# Minibinder mutations at a helical face of RNA polymerase subunit omega

A surface that mixes exposed aliphatic side chains with arginines and lysines poses a double problem: a binder has to cover the nonpolar patches without leaving the neighbouring charges cut off from water or a partner. The omega subunit of DNA-directed RNA polymerase from Candidatus Schekmanbacteria presents such a surface.

Target sequence: MDIIVEKSIEKIKNRYLLVVLAARRARQLGAGFEPLVETKRSKPTIIALEEIAEGKASVETDENED

Starting sequence of the 90-residue helical minibinder: DDDDDDDERRLLRLLLELIEAAESLARNPEAFAREARADGTFGRELRRDIAERSGLPSDERSVGRAVIRSFVNFVRDFRDEVLRELRALQ

Structure prediction before any mutation:
């Protein structure tokens, strides 16, 4: 049962990008940034996965045009 | 509770499996280049990190090496954090 991991992979599709995004968020969360999801978890890496699974930790770029 | 800790240990170990796959990609520059071309978002996120942390390299070859180095750094940082969290559950 790896529902969080499976959902994260479905959202990102690229497991290498997943690692990059999760690492960035985990660092930010450890530095005191507020979680983007409602969670009872305390571990930054797991919170980062939850954020990705919920579609909250996506790439921050200009809006997609087209 | 013990069930919550077991669940988190399992998630962290699965993260280590993803990290191992990423480390394998980092050791193969040709596969890395193919992946970066196949997924433009992947390449852009790494270049964004380079720009945020230091000045951008001025030529394409230097940018390519910087992108791979950024990826290696992300993977290493993530692995270190995951291992730290696993040790905390011991």
């Amino acid at each position: 049962m790896d529902i969080i991991v499976e959902k994260s992979i479905e959202k990102i599709k690229n497991r290498y990008l997943l690692v990059v995004l999760a690492a960035r968020r985990a660092r930010q969360l450890g530095a005191g940034f507020e979680p983007l999801v409602e969670t009872k978890r305390s571990k930054p890496t797991i919170i980062a996965l939850e954020e990705i699974a919920e579609g909250k930790a996506s790439v921050e770029t200009d809006e997609n045009e087209d | 509770d013990d069930d919550d800790d077991d669940d988190e240990r399992r998630l962290l170990r699965l993260l280590l499996e993803l990290i191992e796959a990423a480390e394998s990609l980092a050791r193969n520059p040709e596969a890395f280049a193919r992946e970066a071309r196949a997924d433009g978002t992947f390449g852009r996120e790494l270049r964004r990190d380079i720009a945020e942390r230091s000045g951008l390299p001025s030529d394409e070859r230097s940018v390519g090496r910087a992108v791979i180095r950024s990826f290696v750094n992300f993977v290493r940082d993530f692995r270190d954090e995951v291992l730290r969290e696993l040790r905390a559950l011991q």

All structures and binding effects described here are computed predictions rather than measurements. Each mutant is made from, and compared with, the parent sequence, meaning the best design at that point.

## The target's N-terminal segment and Y16

The L14F mutation enlarges a leucine in binder helix 1 that rests against target D2 and V5. The L14F form of the binder is predicted to grip the target more tightly. The phenylalanine leaves D2, keeps V5 and reaches target I9, L18 and L49, so the ring probably fills a nonpolar hollow that leucine cannot span. L14F is carried forward.

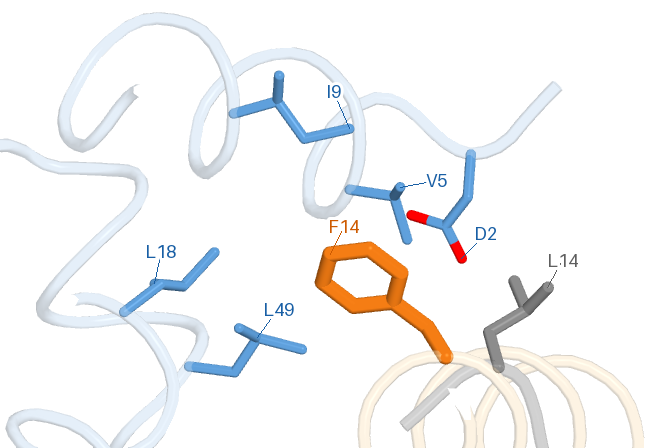
L14F is shown with the old side chain in gray, the new one in orange, and target D2, V5, I9, L18 and L49 in blue. Each close-up shows one of several predicted models, with close polar atoms joined by dashes; only those that persist from model to model count as bonds in the text.

F42Y adds a hydroxyl to a helix 3 ring lying on target Y16 and L17. Relative to the parent sequence, it seems to disfavor complex formation in the model. The tyrosine keeps Y16 but exchanges L17 for target N14, suggesting that a more polar ring sits less well against the leucine.

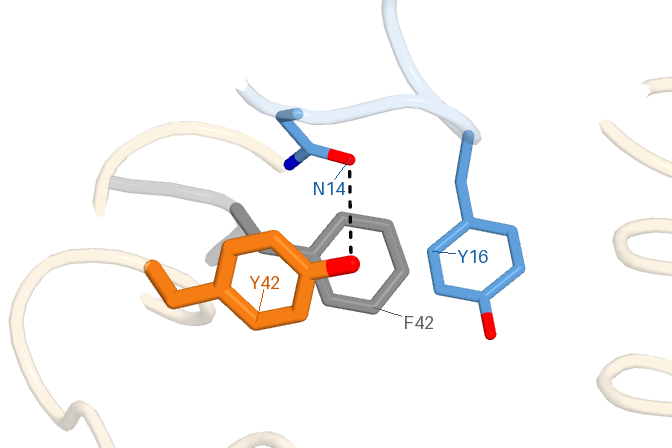
F42Y appears beside target N14 and Y16, with the old binder laid onto the new pose.

L25W replaces a helix 1 leucine that also touches target Y16. The prediction is reduced binding. Tryptophan finds no partner beyond Y16, and although binder A22 gains that tyrosine, binder A21 loses target R15 and binder F78 loses target V19. The extra bulk may disturb the surrounding fit.

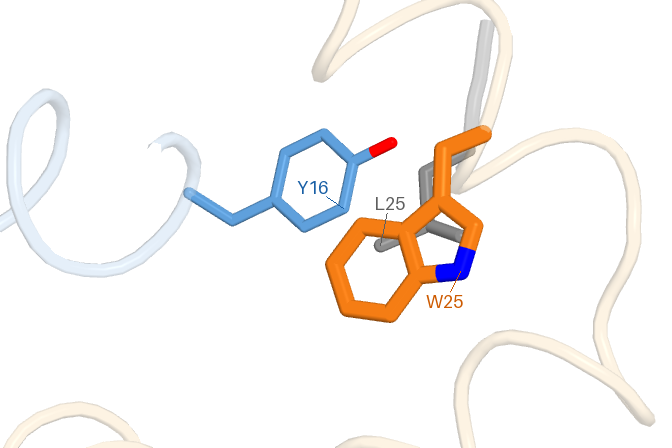
L25W is shown with target Y16.

## Polar borders of the site

D7Q neutralizes a helix 1 aspartate that forms a salt bridge with target R41 but lies near the negative charge of target D2. The mutant's predicted affinity probably rises above that of the parent sequence. Glutamine hydrogen-bonds to both residues, while binder D4 gains a salt bridge to target K40 and a backbone hydrogen bond with R41. The amide likely removes repulsion while preserving a polar link, and D7Q is retained.

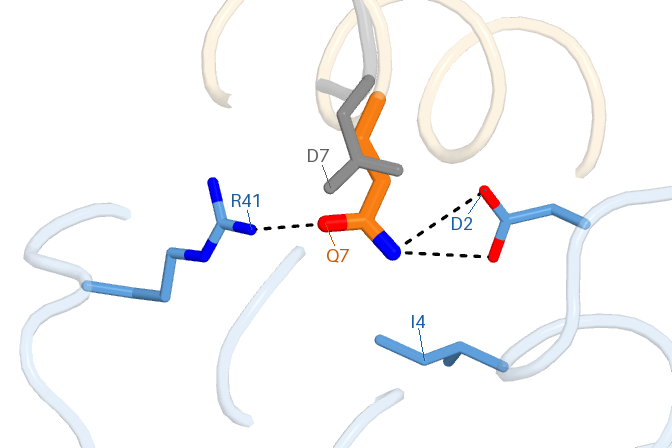
D7Q is shown with target D2, I4 and R41.

The next mutant combines L18Q and A22S in helix 1 with E52R in helix 3. Binder L18 lies against target R15, L18 and V19, binder A22 grazes target Y16 and V19, and binder E52 has no persistent partner. This form is expected to hold the target more tightly. Binder Q18 hydrogen-bonds to R15, S22 remains peripheral, and R52 makes no lasting contact. Binder I19 also meets V19, and binder E35 hydrogen-bonds to target N14. The added polar bonds may help, but no mutation can be credited separately. All three join the parent sequence.

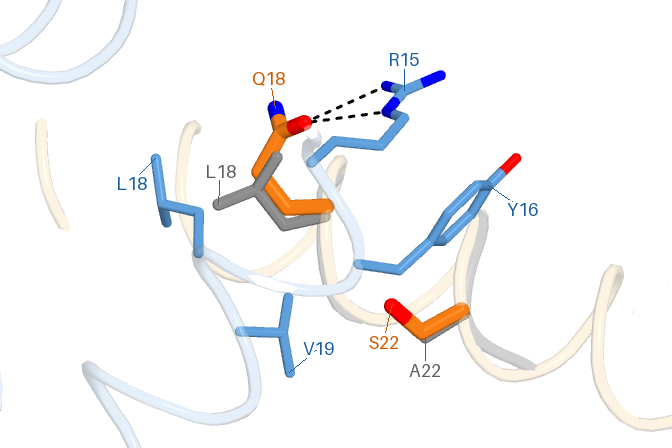
L18Q and A22S are shown with target R15, Y16, L18 and V19.

R44A truncates a helix 3 arginine that only brushes target E60. Compared with the parent sequence, it appears to strongly disfavor the modelled complex. Alanine makes no stable contact, binder Q18 loses its hold on target R15, and binder D49 loses a salt bridge to target R24. The arginine's faint contact does not explain so large an effect, which may be indirect.

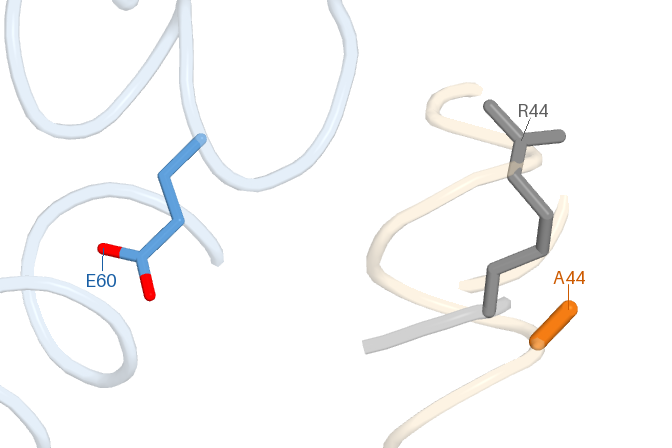
R44A is shown with target E60.

## The face covered by binder helices 1 and 4

L11F puts a ring in place of a helix 1 leucine nestled among target D2, I4, I46 and L49. The computed result is greatly reduced binding. Phenylalanine keeps those partners and adds target V5, but binder D4 loses its polar bonds to target R41 and binder Q7 its hydrogen bond to D2. The ring may be too large to fit without displacing the start of the helix.

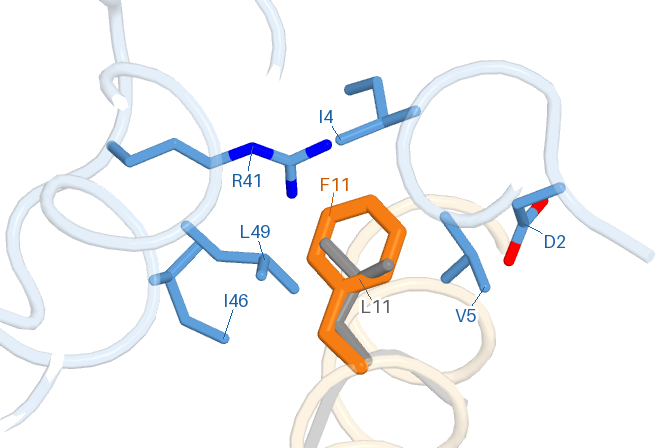
L11F is shown among target D2, I4, V5, R41, I46 and L49.

I19Y changes a helix 1 isoleucine that sits against target V19. Predicted affinity probably sinks far below that of the parent sequence. Tyrosine only skims V19, which gains binder F78 but loses binder V75, and the salt bridge from binder D77 to target R27 disappears. A long, polar-tipped ring probably upsets the seating of helix 4.

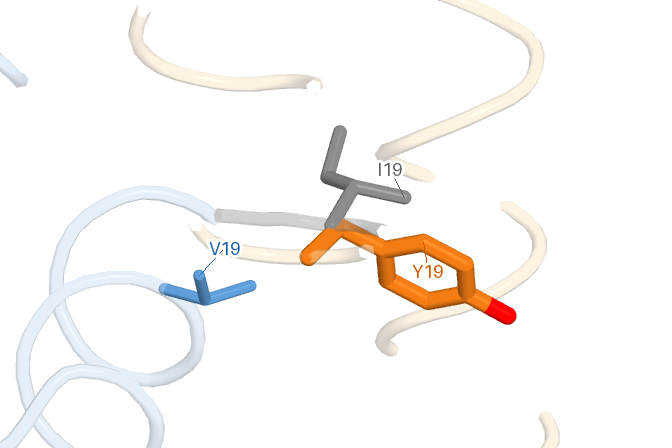
I19Y is shown with target V19.

E85R reverses the charge of a helix 4 glutamate that contacts target K43 and hydrogen-bonds to target T45. The E85R form is predicted to grip much less tightly. Arginine hardly reaches T45, and the binder shifts, rearranging the contacts at the start of helix 1. Losing a hydrogen-bond acceptor and bringing positive charge toward K43 are both plausible causes.

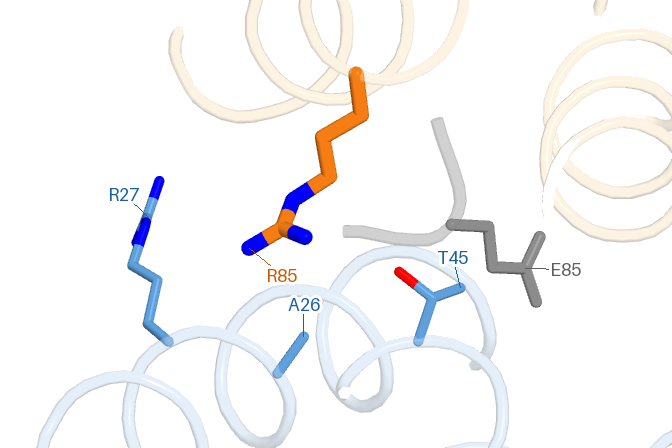
E85R appears with target A26, R27 and T45, with the old binder overlaid on the new pose.

F74H alters a helix 4 phenylalanine that spans target A23, R24 and R27. Relative to the parent sequence, the mutation seems to work against complex formation in the prediction. Histidine retains only R24. The smaller, more polar ring probably covers the alanine and the aliphatic stems of the arginines less well.

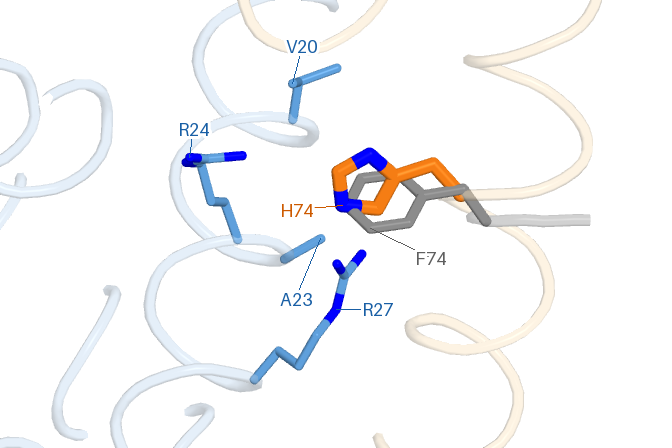
F74H is shown with target V20, A23, R24 and R27.

## The target's central helix and neighbouring loops

E45W replaces a helix 3 glutamate that lies along target L17, L21 and V59 and pairs with target R24. Computed affinity probably stays level with the parent sequence. Tryptophan gives up the salt bridge and settles on target V20 and L21, so new nonpolar burial may roughly offset what is lost. The mutation is not adopted.

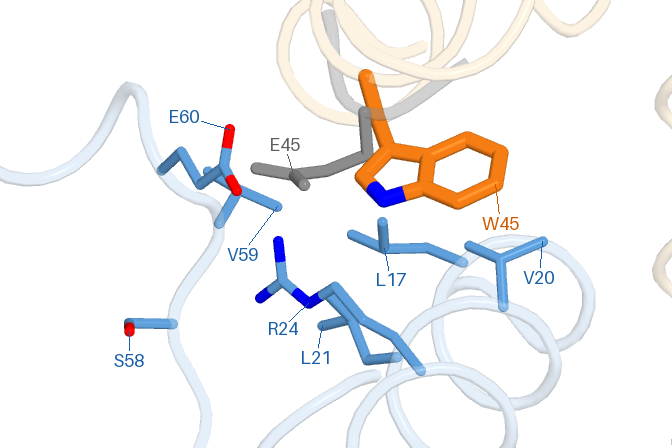
E45W is shown with target L17, V20, L21, R24 and V59.

S22R lengthens a helix 1 serine in light contact with target R15, Y16 and V19. This form is modelled as holding the target far less tightly. Arginine rests on Y16 and hydrogen-bonds to it, but binder A21 loses R15 and binder E35 loses its bond to target N14. Making room for the long side chain apparently costs more than its new bond returns.

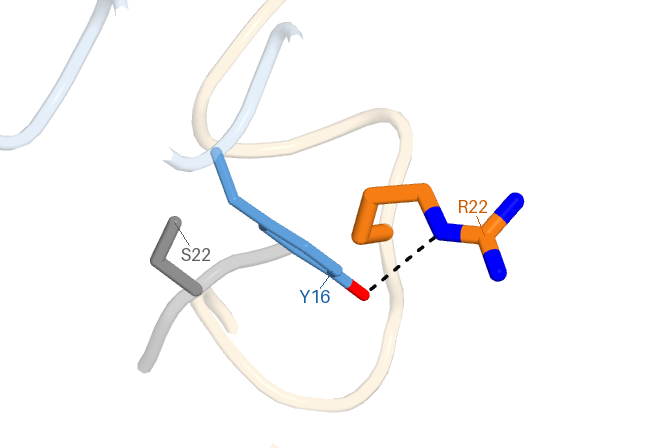
S22R appears beside target Y16, with the old binder superimposed on the new pose.

T41W and F42M in helix 3 are introduced together with F71Y in helix 4. In the parent sequence, T41 touches target L17 and V59, F42 touches target Y16 and L17, and F71 touches target V20. The combination seems to strongly disfavor the predicted complex. Binder W41 only grazes L17 and M42 has no persistent partner, although Y71 keeps V20 and adds Y16. Binder E45 also leaves L17. Uncovering that leucine is a likely cost, but the mutations' separate effects are unresolved.

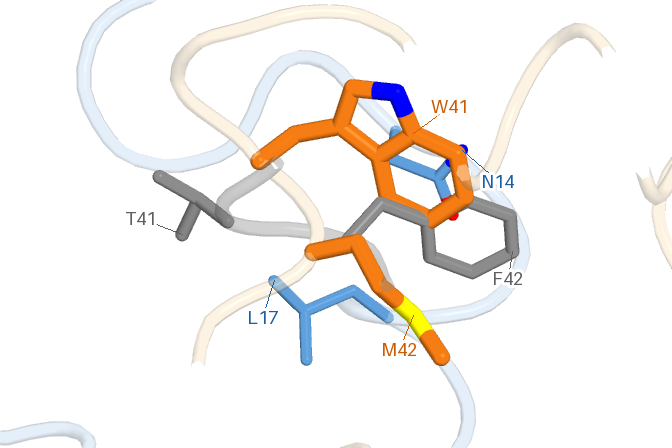
T41W and F42M appear with target N14 and L17, with the old binder laid onto the new pose.

## The basic loop around target R41 and K43

D4Q changes an aspartate near the start of helix 1 that holds target R41 through a salt bridge and a backbone hydrogen bond. The prediction is essentially unchanged binding. Glutamine keeps only a glancing contact with R41, suggesting that these peripheral bonds contribute little on balance. The parent sequence keeps D4.

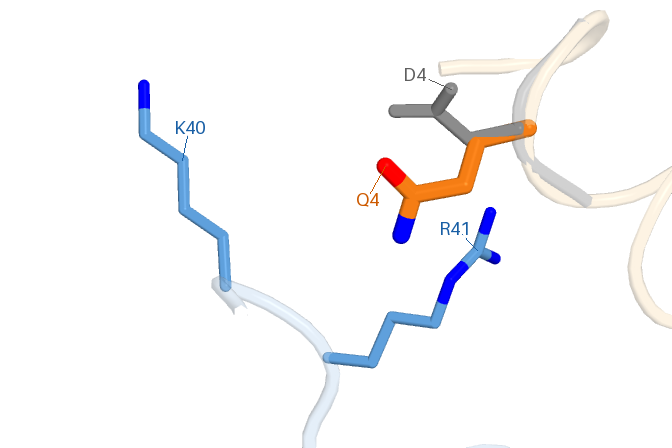
D4Q is shown with target K40 and R41.

Another mutant joins R44Q and R53L in helix 3 with E85Y in helix 4. Beforehand, R44 brushes target E60, R53 lies near the positive charge of target R27, and E85 contacts target K43 and hydrogen-bonds to target T45. Expected affinity probably falls far below that of the parent sequence. Binder L53 gains target V20 and R24, but Q44 has no lasting contact, and Y85 touches K43 and T45 without the hydrogen bond. The earlier results at binder positions 44 and 85 make those mutations plausible causes, while the effect of R53L alone is unknown.

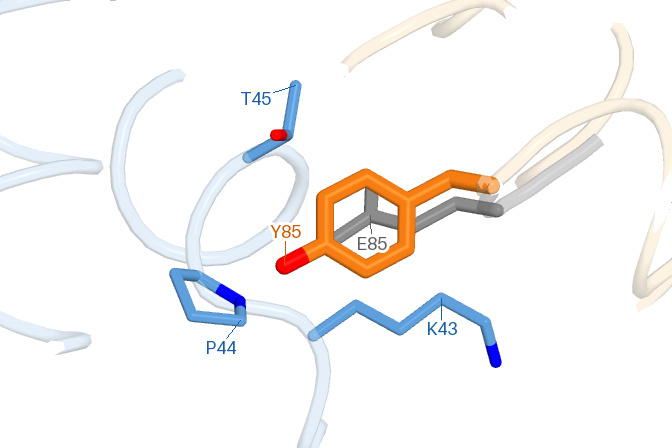
E85Y is shown with target K43, P44 and T45.

## Nonpolar patches at target L17 and I46

F42Y is now made in the current parent sequence, where the phenylalanine still lies on target Y16 and L17. This form is predicted to grip far less tightly. Tyrosine again meets target N14, this time keeping L17 and losing Y16. Binder D39 loses its packing against N14, and binder T41 and E45 lose L17. In both backgrounds, the hydroxyl seems to prevent the ring from bridging Y16 and L17.

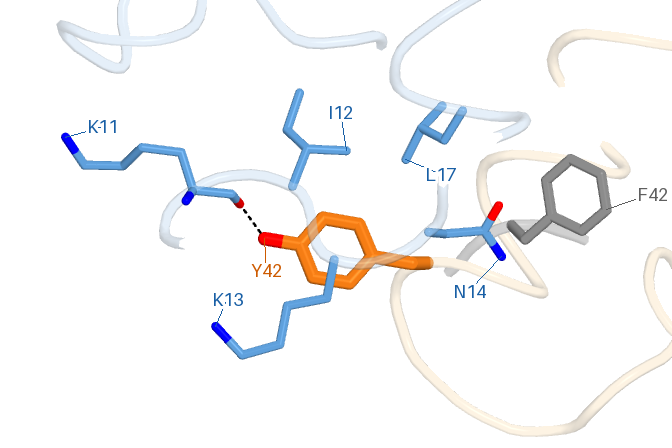
F42Y appears with target K11, I12, K13, N14 and L17, with the old binder overlaid on the new pose.

L11I moves the branch point of the helix 1 side chain that contacts target D2, I4, I46 and L49. Relative to the parent sequence, it seems to favor complex formation in the model. Isoleucine keeps all but L49. Elsewhere, binder L46 gains target V20 and binder E45 approaches the like-charged target E60, while some helix 1 contacts lapse. These mixed changes do not clearly explain the gain, although a compact side chain may seat the helix better, consistent with L11F. L11I is kept.

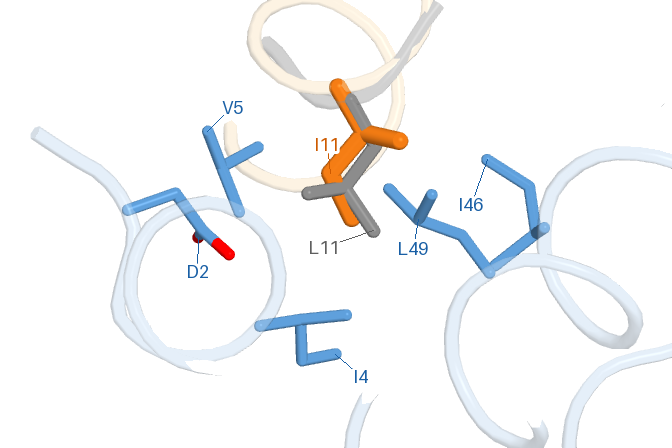
L11I is shown with target D2, I4, V5, I46 and L49.

## The whole interface

The best design carries D7Q, L11I, L14F, L18Q, A22S and E52R. It is predicted to bind far better than the starting design, and its interface is modelled with confidence.

Final sequence: DDDDDDQERRILRFLLEQIEASESLARNPEAFAREARADGTFGRELRRDIARRSGLPSDERSVGRAVIRSFVNFVRDFRDEVLRELRALQ

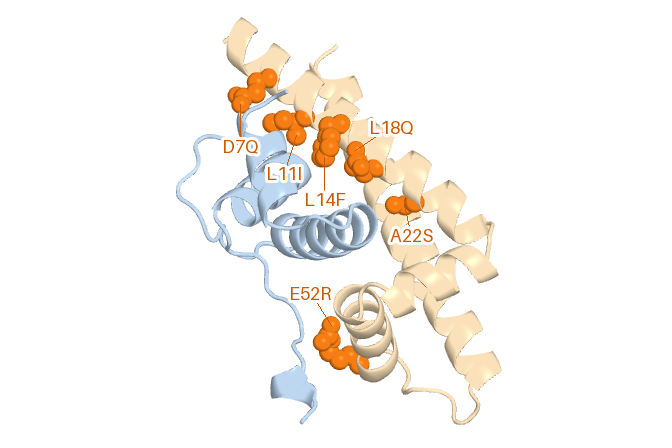
The final complex shows the target in pale blue, the binder in pale orange, and side chains that differ from the start as orange spheres.

The predictions favor a closely fitted nonpolar centre. On binder helix 1, this means phenylalanine at 14 against target V5, I9, L18 and L49, isoleucine at 11, and aliphatic residues at 19 and 25. Phenylalanine is also preferred at binder position 42, across target Y16 and L17, and at 74, along the target helix from V20 to R27.

At the borders, the predictions favor neutral glutamine at binder position 7, between target D2 and R41, and glutamate at 85, beside target K43 and T45. They also favor keeping binder R44, for reasons its contacts leave unclear. Binder Q18, S22 and R52 are supported as a set, while positions 4 and 45 tolerate glutamine and tryptophan, respectively.

The predicted liabilities in the binder are aromatic bulk at 11, 19 or 25, a hydroxyl on the ring at 42, histidine at 74, and arginine at 22 or 85. Several of these make a new contact while others nearby are lost, so a side chain is best judged by its effect on the whole modelled interface.